Mutating a nanobody against a dihydrodipicolinate reductase domain

The target is a bacterial protein annotated as containing a dihydrodipicolinate reductase N-terminal domain.

Target sequence: MKKNIVKIGLIGFGKTGKAVASVLLQNKNFSLKWVMKRSHTLENRNTAEYLGIDSDETGRIYSSETTPIAELLDSQPVDVIIDFSSGTGIYTYG

Starting nanobody: QVQLVETGGGLVQAGGSLRLSCAASGRTISDLAMAWFRQAPGTEREFVALIIYNNLTIYADSVKGRFVISRDNDKNMAYLQMNSLKSEDTAIYYCGAWDISGRKSYIGVNNPDYWGQGTQVTVSS

Predicted structure:
Amino acid sequence: MKKNIVKIGLIGFGKTGKAVASVLLQNKNFSLKWVMKRSHTLENRNTAEYLGIDSDETGRIYSSETTPIAELLDSQPVDVIIDFSSGTGIYTYG
Amino acid sequence: QVQLVETGGGLVQAGGSLRLSCAASGRTISDLAMAWFRQAPGTEREFVALIIYNNLTIYADSVKGRFVISRDNDKNMAYLQMNSLKSEDTAIYYCGAWDISGRKSYIGVNNPDYWGQGTQVTVSS
């Protein structure tokens, strides 16, 4: 049983978001629980599989137009949300 | 209250190096995520590098391999080592920070909780 693994939710899956996801998926101190983007492109794809990274992580890519972020936060709670979305307002988390 | 003060900016020739420093006061840096941003005239402020937790470091593609973000918790400082500087790196560089102490945290990369005043870096050809 691993201890002190930081659970991460990632908002934004552009060039920078993909780079961030790659770093997180390759670091055993972090668990990338989900990725959220606005569009439906890549929706439901396994993030590690899409990026070609050999990882046990099961996190998927979600669309904010399909899944309200509040539902995702409730079903897959995280310690930190990192938001790289350009022009997107700050989500209320609480 | 957190105050952030950048130092180390200046004029440097292309291919040269500079190290920027960000002094934090009011809080221990171990409670913060720290980042560097930059803004050139006529452009939007852009993310450069982020460091959080166990030295998770994240870089913009434009600086990867050339810039190194680091921190020194004992001195309450964050740093940006800039190598192989290009004219396109000319900008005002800002330090930003988010409170990540103890609870569920949100890091909106374009919206730090705290900003420094910035330091000018000018790369001449």
């Amino acid at each position: 049983m691993k201890k002190n693994i930081v659970k991460i939710g990632l908002i934004g899956f552009g060039k920078t978001g993909k780079a961030v996801a790659s770093v997180l998926l390759q670091n055993k101190n972090f668990s990338l629980k989900w990725v959220m983007k606005r569009s439906h492109t890549l929706e439901n794809r396994n993030t590690a599989e899409y990026l070609g990274i050999d990882s046990d992580e099961t996190g998927r890519i979600y669309s904010s137009e399909t899944t309200p972020i509040a539902e995702l936060l409730d079903s897959q709670p995280v310690d930190v949300i990192i938001d790289f979305s350009s022009g997107t307002g700050i989500y209320t988390y609480g | 209250q957190v105050q952030l003060v950048e130092t180390g900016g200046g004029l440097v020739q292309a291919g040269g190096s500079l190290r920027l420093s960000c002094a934090a006061s009011g809080r221990t840096i171990s409670d913060l995520a720290m980042a560097w941003f930059r803004q050139a005239p006529g452009t939007e402020r852009e993310f450069v590098a982020l460091i959080i937790y166990n030295n998770l470091t994240i870089y913009a593609d434009s600086v990867k391999g050339r810039f190194v973000i680091s921190r020194d918790n004992d001195k309450n400082m964050a740093y940006l080592q800039m190598n192989s500087l290009k004219s396109e790196d000319t900008a005002i560089y800002y330090c930003g920070a988010w409170d990540i102490s103890g609870r569920k945290s949100y890091i909106g990369v374009n919206n730090p909780d705290y900003w420094g005043q910035g330091t000018q870096v000018t790369v001449s050809s």

Numbering runs sequentially along each chain. The nanobody's CDR3 pairs with the target's V80–D83 strand, making backbone hydrogen bonds through S105, I107 and V109. Its CDR2 covers a hydrophobic patch comprising the target's V6, V20, V23, L24, F30, I82 and F84, while framework D61 forms a salt bridge with target K15.

All structures and binding outcomes here are computed, not measured. Mutations are in the nanobody, and the residues they contact are the target's. Each variant is compared with the parent sequence, the best design so far, which changes only when a variant improves on it.

Q: S105 and I107 both pack against V80 and bond to the strand's backbone. How does S105F... more precisely, S105→F + I107→F look for binding?

A: Poor; predicted binding deteriorates. F105 loses the backbone bond to D79, and F107 moves from V80 to I82. Bulky rings may disturb the strand pairing.

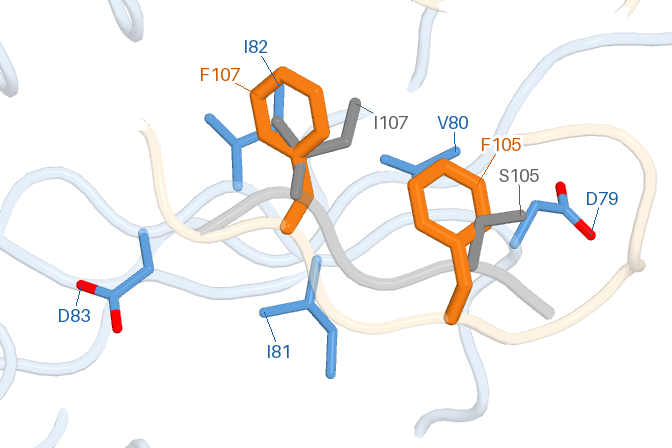
S105→F + I107→F beside target D79–D83, with old side chains gray, new ones orange and target residues blue. In every panel, a dashed line is a polar contact in that particular model; a bond that most other predictions lack is treated as absent in the text.

Q: K104 grazes V78, D79 and Y93; Y106 packs on I81 and hydrogen-bonds to D83; V109 bonds to D83's backbone and touches F84. Would you keep the K104→W + Y106→L + V109→K variant or drop it?

A: Either way; modelled binding hardly shifts, and the parent stays. The nanobody repositions and positions 106 and 109 lose their D83 bonds. W104 packs against D79, I81 and G94, perhaps compensating.

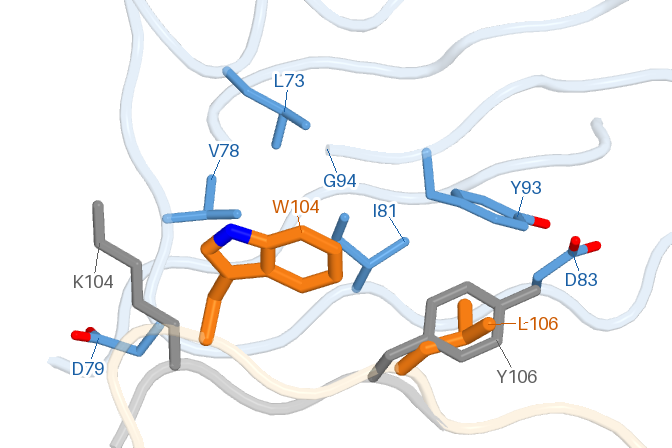
K104→W + Y106→L near target D79, I81, D83 and Y93.

Q: I52 touches I82, Y53 touches V6 and F30, and I107 touches V80. After I52→T + Y53→L + I107→F, does the binder attach better?

A: No, it is predicted to attach far less well. No reliable bound arrangement emerges, so contacts cannot explain the loss.

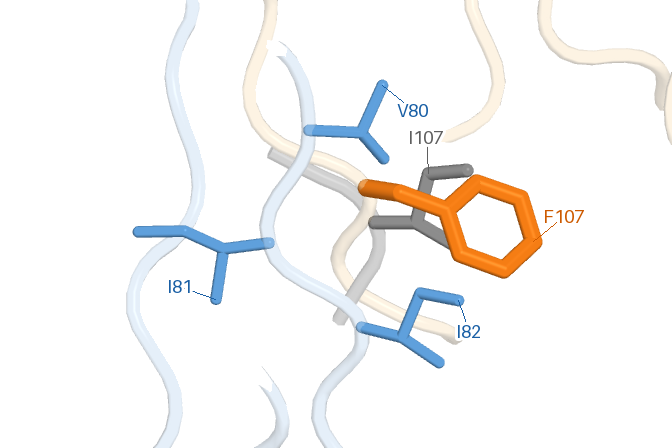
I107→F beside target V80, I81 and I82.

Q: L56 rests on V23, L24 and F30, and I107 on V80. In which direction does L56→I + I107→L shift affinity?

A: Downward; affinity likely drops. I56 keeps the same partners, while L107 trades V80 for I82. Isoleucine branches at its beta carbon, which favors strand geometry, so losing that shape at 107 may matter.

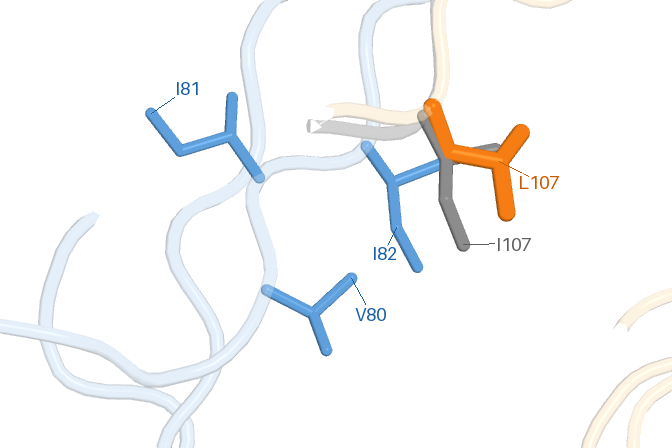
I107→L beside target V80, I81 and I82.

Q: I107 lies against V80, and N110 brushes S86. Is the I107→V + N110→T variant expected to keep, gain or lose binding?

A: Likely to keep it, leaving the parent in place. T110 hydrogen-bonds to G87's backbone. V107 also trades V80 for I82, so that switch need not be costly; retaining a hydrophobic beta branch may count for more.

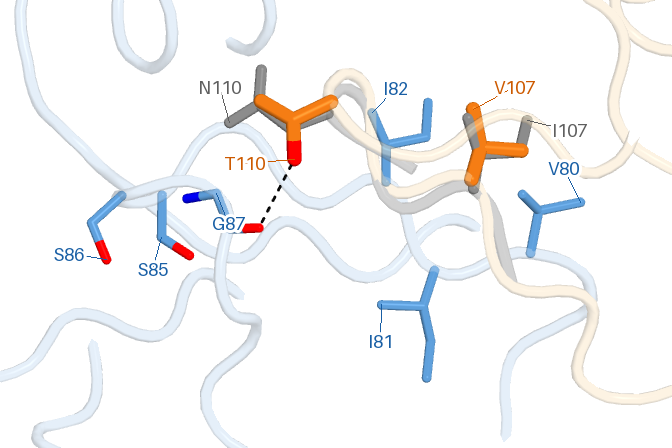
I107→V + N110→T near target V80–I82 and S85–G87.

Q: Y53 contacts V6 and F30, S105 pairs with D79 and I81, and Y106 bonds to D83. Does Y53→F + S105→M + Y106→R reduce affinity?

A: Yes, predicted affinity falls. The modelled placement is too uncertain to interpret, though this is another larger residue at 105 in a losing variant.

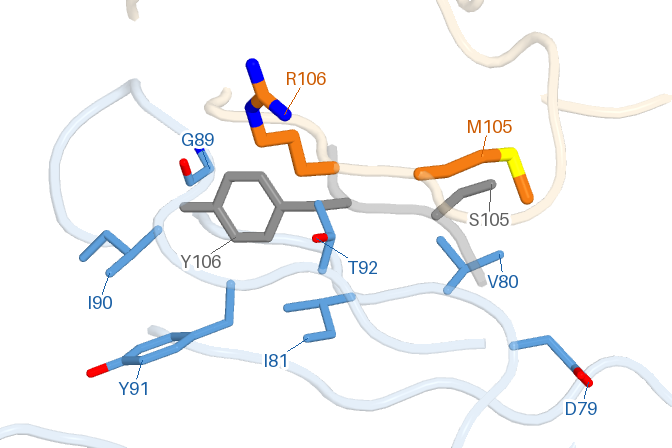
S105→M + Y106→R near target D79–I81 and G89–T92.

Q: I100 has no steady contact, R103 skims D79, and S105 pairs with the strand beside V80. How does I100→V + R103→P + S105→A look for binding?

A: Promising; predicted binding improves, and this becomes the parent. Contacts are essentially unchanged and do not explain the gain. Proline might stiffen the loop, and alanine might suit the hydrophobic V80.

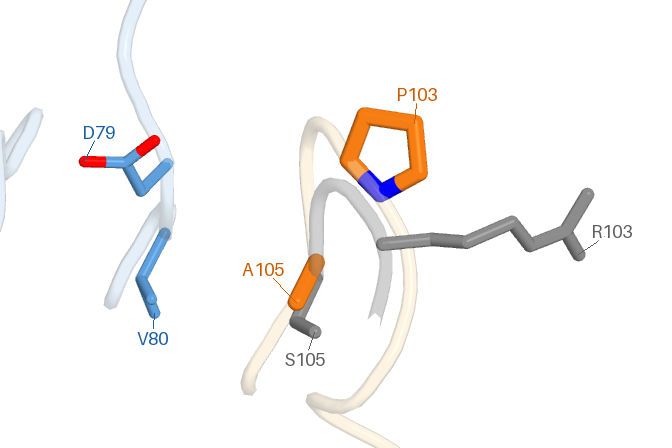
R103→P + S105→A beside target D79 and V80.

Q: W98 has no steady contact, and K104 now makes a backbone bond with D79. Would you keep or drop W98→Y + K104→L?

A: Keep it; modelled binding improves, and both mutations carry forward. Y98 stays off the target, while L104 packs against V78, D79, V80 and I81. That mostly hydrophobic surface plausibly prefers leucine to lysine, outweighing lost contacts of L56 with V23 and I107 with I82.

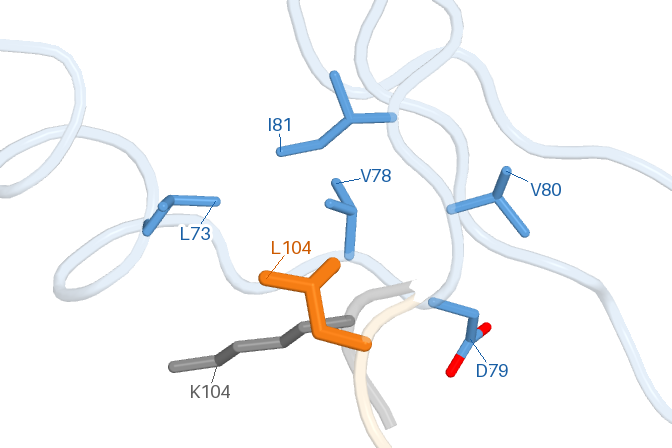
K104→L near target L73 and V78–I81.

Q: Y53 now touches V6 and V80, L56 touches L24 and F30, and P112 has no steady partner. After Y53→S + L56→F + P112→M, does the binder attach better?

A: No, predicted attachment is much weaker. F56 keeps leucine's partners, but S53 and M112 make no steady contact, and I52 leaves I82. Thinner coverage of the hydrophobic patch may be responsible.

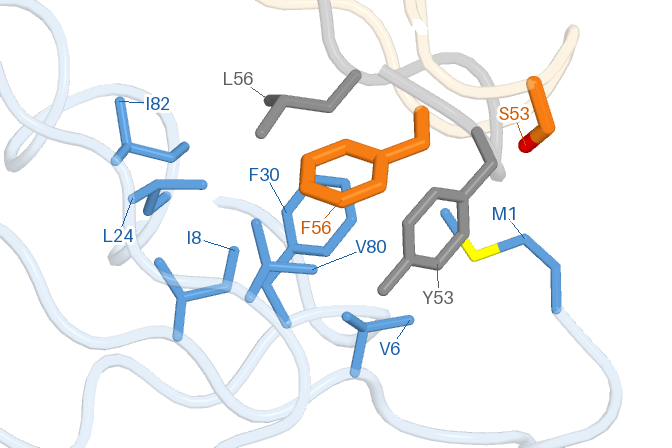
Y53→S + L56→F near target V6, L24, F30, V80 and I82.

Q: Neither N54 nor N55 steadily touches the target. Which way does N54→E + N55→G shift affinity?

A: Neither way; affinity is likely about the same, and the parent stands. The replacements also stay clear of the target, which probably explains it.

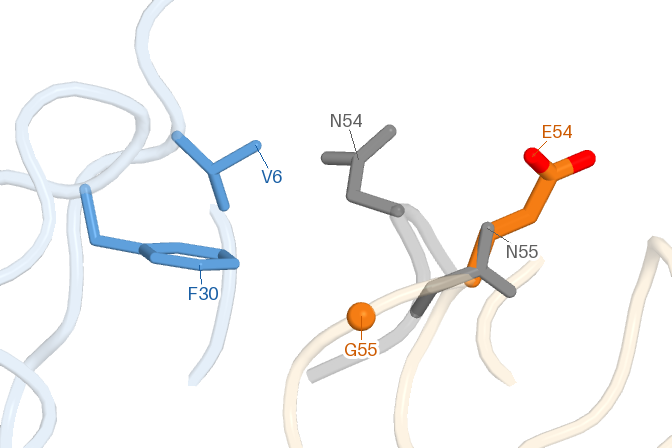
N54→E + N55→G with target V6 and F30.

Q: L104 covers V78–I81, I107 pairs with the strand and touches V80, and N110 grazes F84 and S86. Should L104→F + I107→T + N110→S keep, gain or lose binding?

A: It is likely to lose a great deal, and no dependable complex is predicted. Threonine is beta-branched but polar, possibly a poor match here, though the other mutations could be responsible.

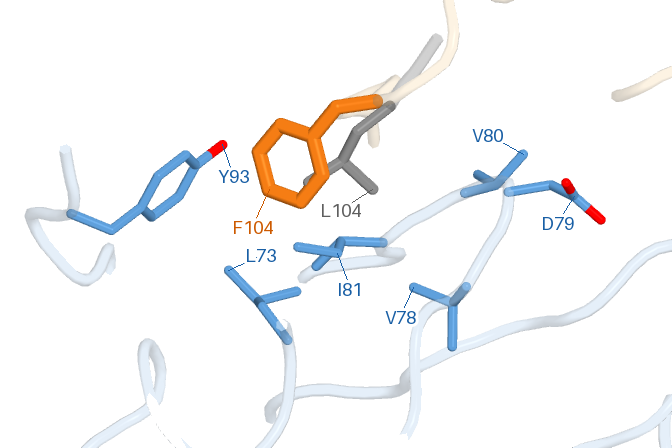
L104→F near target L73, V78–I81 and Y93.

Q: Y53 packs against V6 and V80, while N54 and N55 lack steady contacts. Does Y53→K + N54→E + N55→G reduce affinity?

A: No, it raises predicted affinity, giving a new parent. The nanobody shifts: K53 has no steady contact, E54 settles against V6 and F30, and I58 replaces I52 on I82, while I107 leaves V80. Since N54→E + N55→G alone was neutral, Y53→K makes the difference in this combination, perhaps by letting E54 reach the surface.

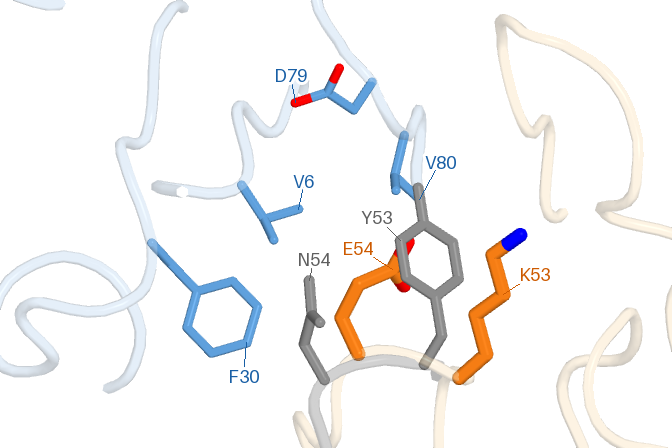
Y53→K + N54→E near target V6, F30, D79 and V80.

Q: I58 covers V20, I82 and F84; Y106 bonds to D83 and packs against I81, Y91 and Y93; V109 touches F84. How does I58→T + Y106→S + V109→S look for binding?

A: Very poor; predicted binding deteriorates sharply, with no trustworthy placement. Small polar residues probably strip away too much hydrophobic packing.

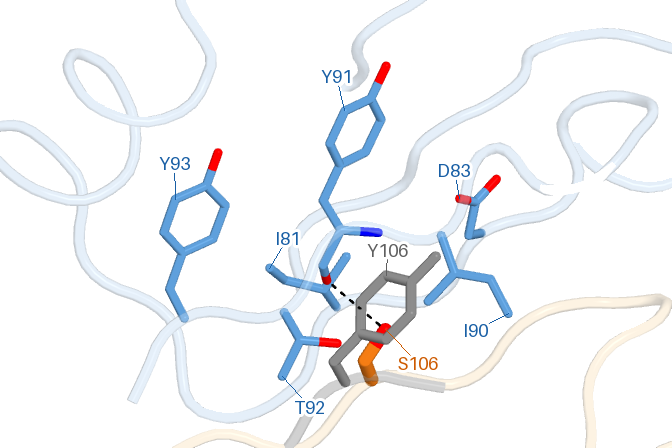
Y106→S near target I81, D83, Y91 and Y93.

Q: E54 lies on V6 and F30, G108 grazes D83, and V109 touches F84. Would you keep or drop E54→F + G108→N + V109→E?

A: Drop it; modelled binding suffers badly. N108 gains a hydrogen bond to D83, but the nanobody shifts, F54 lacks the F30 contact, and I58 leaves I82. E109 keeps valine's contacts, though its charge may be unwelcome near D83.

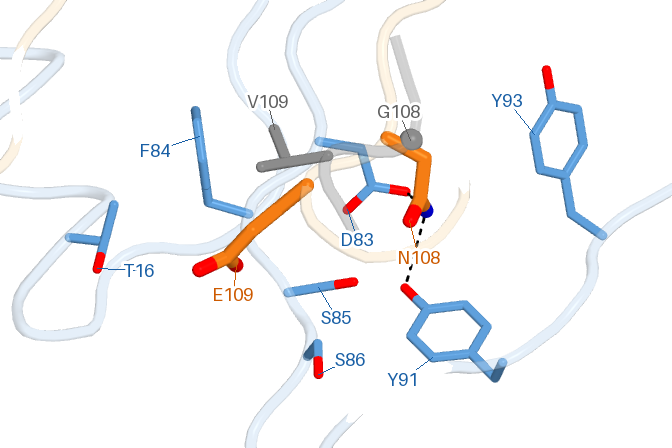
G108→N + V109→E near target D83–S86.

Q: E54 contacts V6 and F30, L56 contacts L24 and F30, and V109 contacts D83 and F84. After E54→M + L56→M + V109→Y, does the binder attach better?

A: No, it is predicted to attach less well. M56 keeps its partners and Y109 adds S86, but M54 only brushes N29. In the shifted complex I58 loses I82 and F84, and new packing by nanobody F47 and I107 apparently cannot compensate.

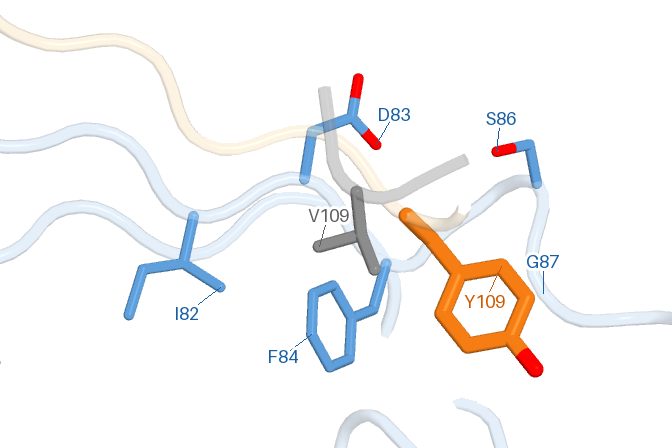
V109→Y near target I82–F84, S86 and G87.

Q: Y106 touches I81, D83, Y91 and Y93, and V109 bonds to D83's backbone. In which direction does Y106→I + V109→R shift affinity?

A: Steeply downward, by prediction. I106 retains only I81 and Y93, and R109 bonds to F84's backbone instead of D83's. The nanobody moves, gaining some contacts but losing others through E54, I58 and A105. The lost D83 bonds may contribute, although the earlier variant containing W104 tolerated such a loss.

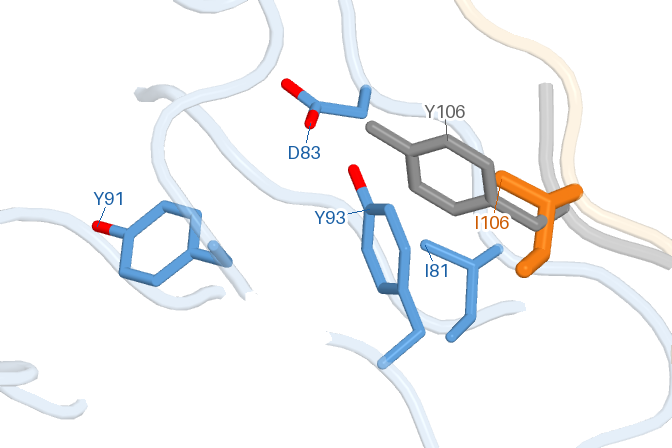
Y106→I near target I81, D83, Y91 and Y93.

Q: E54 rests on V6 and F30, Y106 bonds to D83 amid I81, Y91 and Y93, and I107 pairs with the strand. Is E54→L + Y106→L + I107→L expected to keep, gain or lose binding?

A: Likely to lose it heavily. L54 keeps its partners and L107 adds V80 and I82, but L106 gives up D83 and Y91, and I58 leaves I82. Extra hydrophobic contact seemingly cannot replace the tyrosine's ring and hydroxyl here.

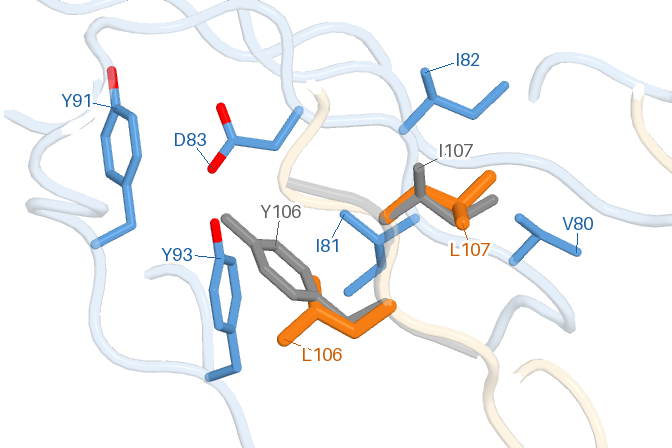
Y106→L + I107→L near target V80–D83, Y91 and Y93.

Q: Y106 spans I81, D83, Y91 and Y93, while V109 bonds to D83 and packs on F84. Does Y106→I + V109→I reduce affinity?

A: Yes, predicted affinity falls. I106 touches only Y93; I109 adds I82, while I58 loses I82 and F84. The drop is smaller than with Y106→I + V109→R, suggesting that isoleucine suits 109 better than arginine, perhaps by preserving the D83 backbone bond.

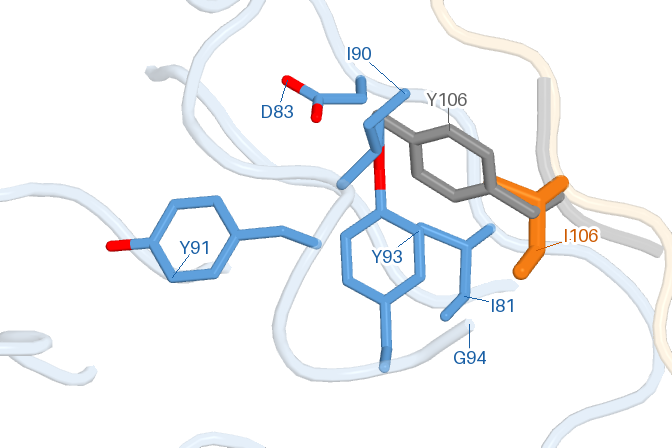
Y106→I near target I81, D83, Y91 and Y93.

The best design is the last parent sequence, carrying Y53→K + N54→E + N55→G + W98→Y + I100→V + R103→P + K104→L + S105→A. It is predicted to bind far better than the start, with a confidently modelled interface.

Final nanobody: QVQLVETGGGLVQAGGSLRLSCAASGRTISDLAMAWFRQAPGTEREFVALIIKEGLTIYADSVKGRFVISRDNDKNMAYLQMNSLKSEDTAIYYCGAYDVSGPLAYIGVNNPDYWGQGTQVTVSS

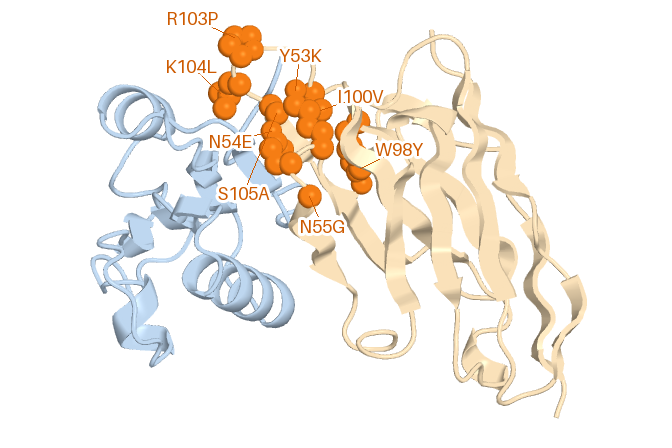
The whole final complex, with the target pale blue, the nanobody pale orange and side chains changed from the start as orange spheres.

The predictions favor a CDR3 that pairs with the target's D79–D83 backbone through positions 105, 107 and 109. The preferred side chains appear to be leucine at 104 against L73, V78, V80 and I81; a small one at 105; tyrosine at 106, bonding to D83 and packing with Y91 and Y93; a hydrophobic, beta-branched one at 107; and valine at 109 against F84.

Elsewhere, they favor nanobody L56 on L24 and F30, I58 on V20, I82 and F84, and E54, accompanied by K53 and G55, on V6 and F30. The D61 salt bridge with target K15 persists, though it was never varied.

Because mutations came in groups, these preferences are inferences. They argue against bulk at 105, phenylalanine, leucine or threonine at 107, replacing Y106 without compensation, and changes that pull I58 off the hydrophobic patch, even when new contacts appear elsewhere.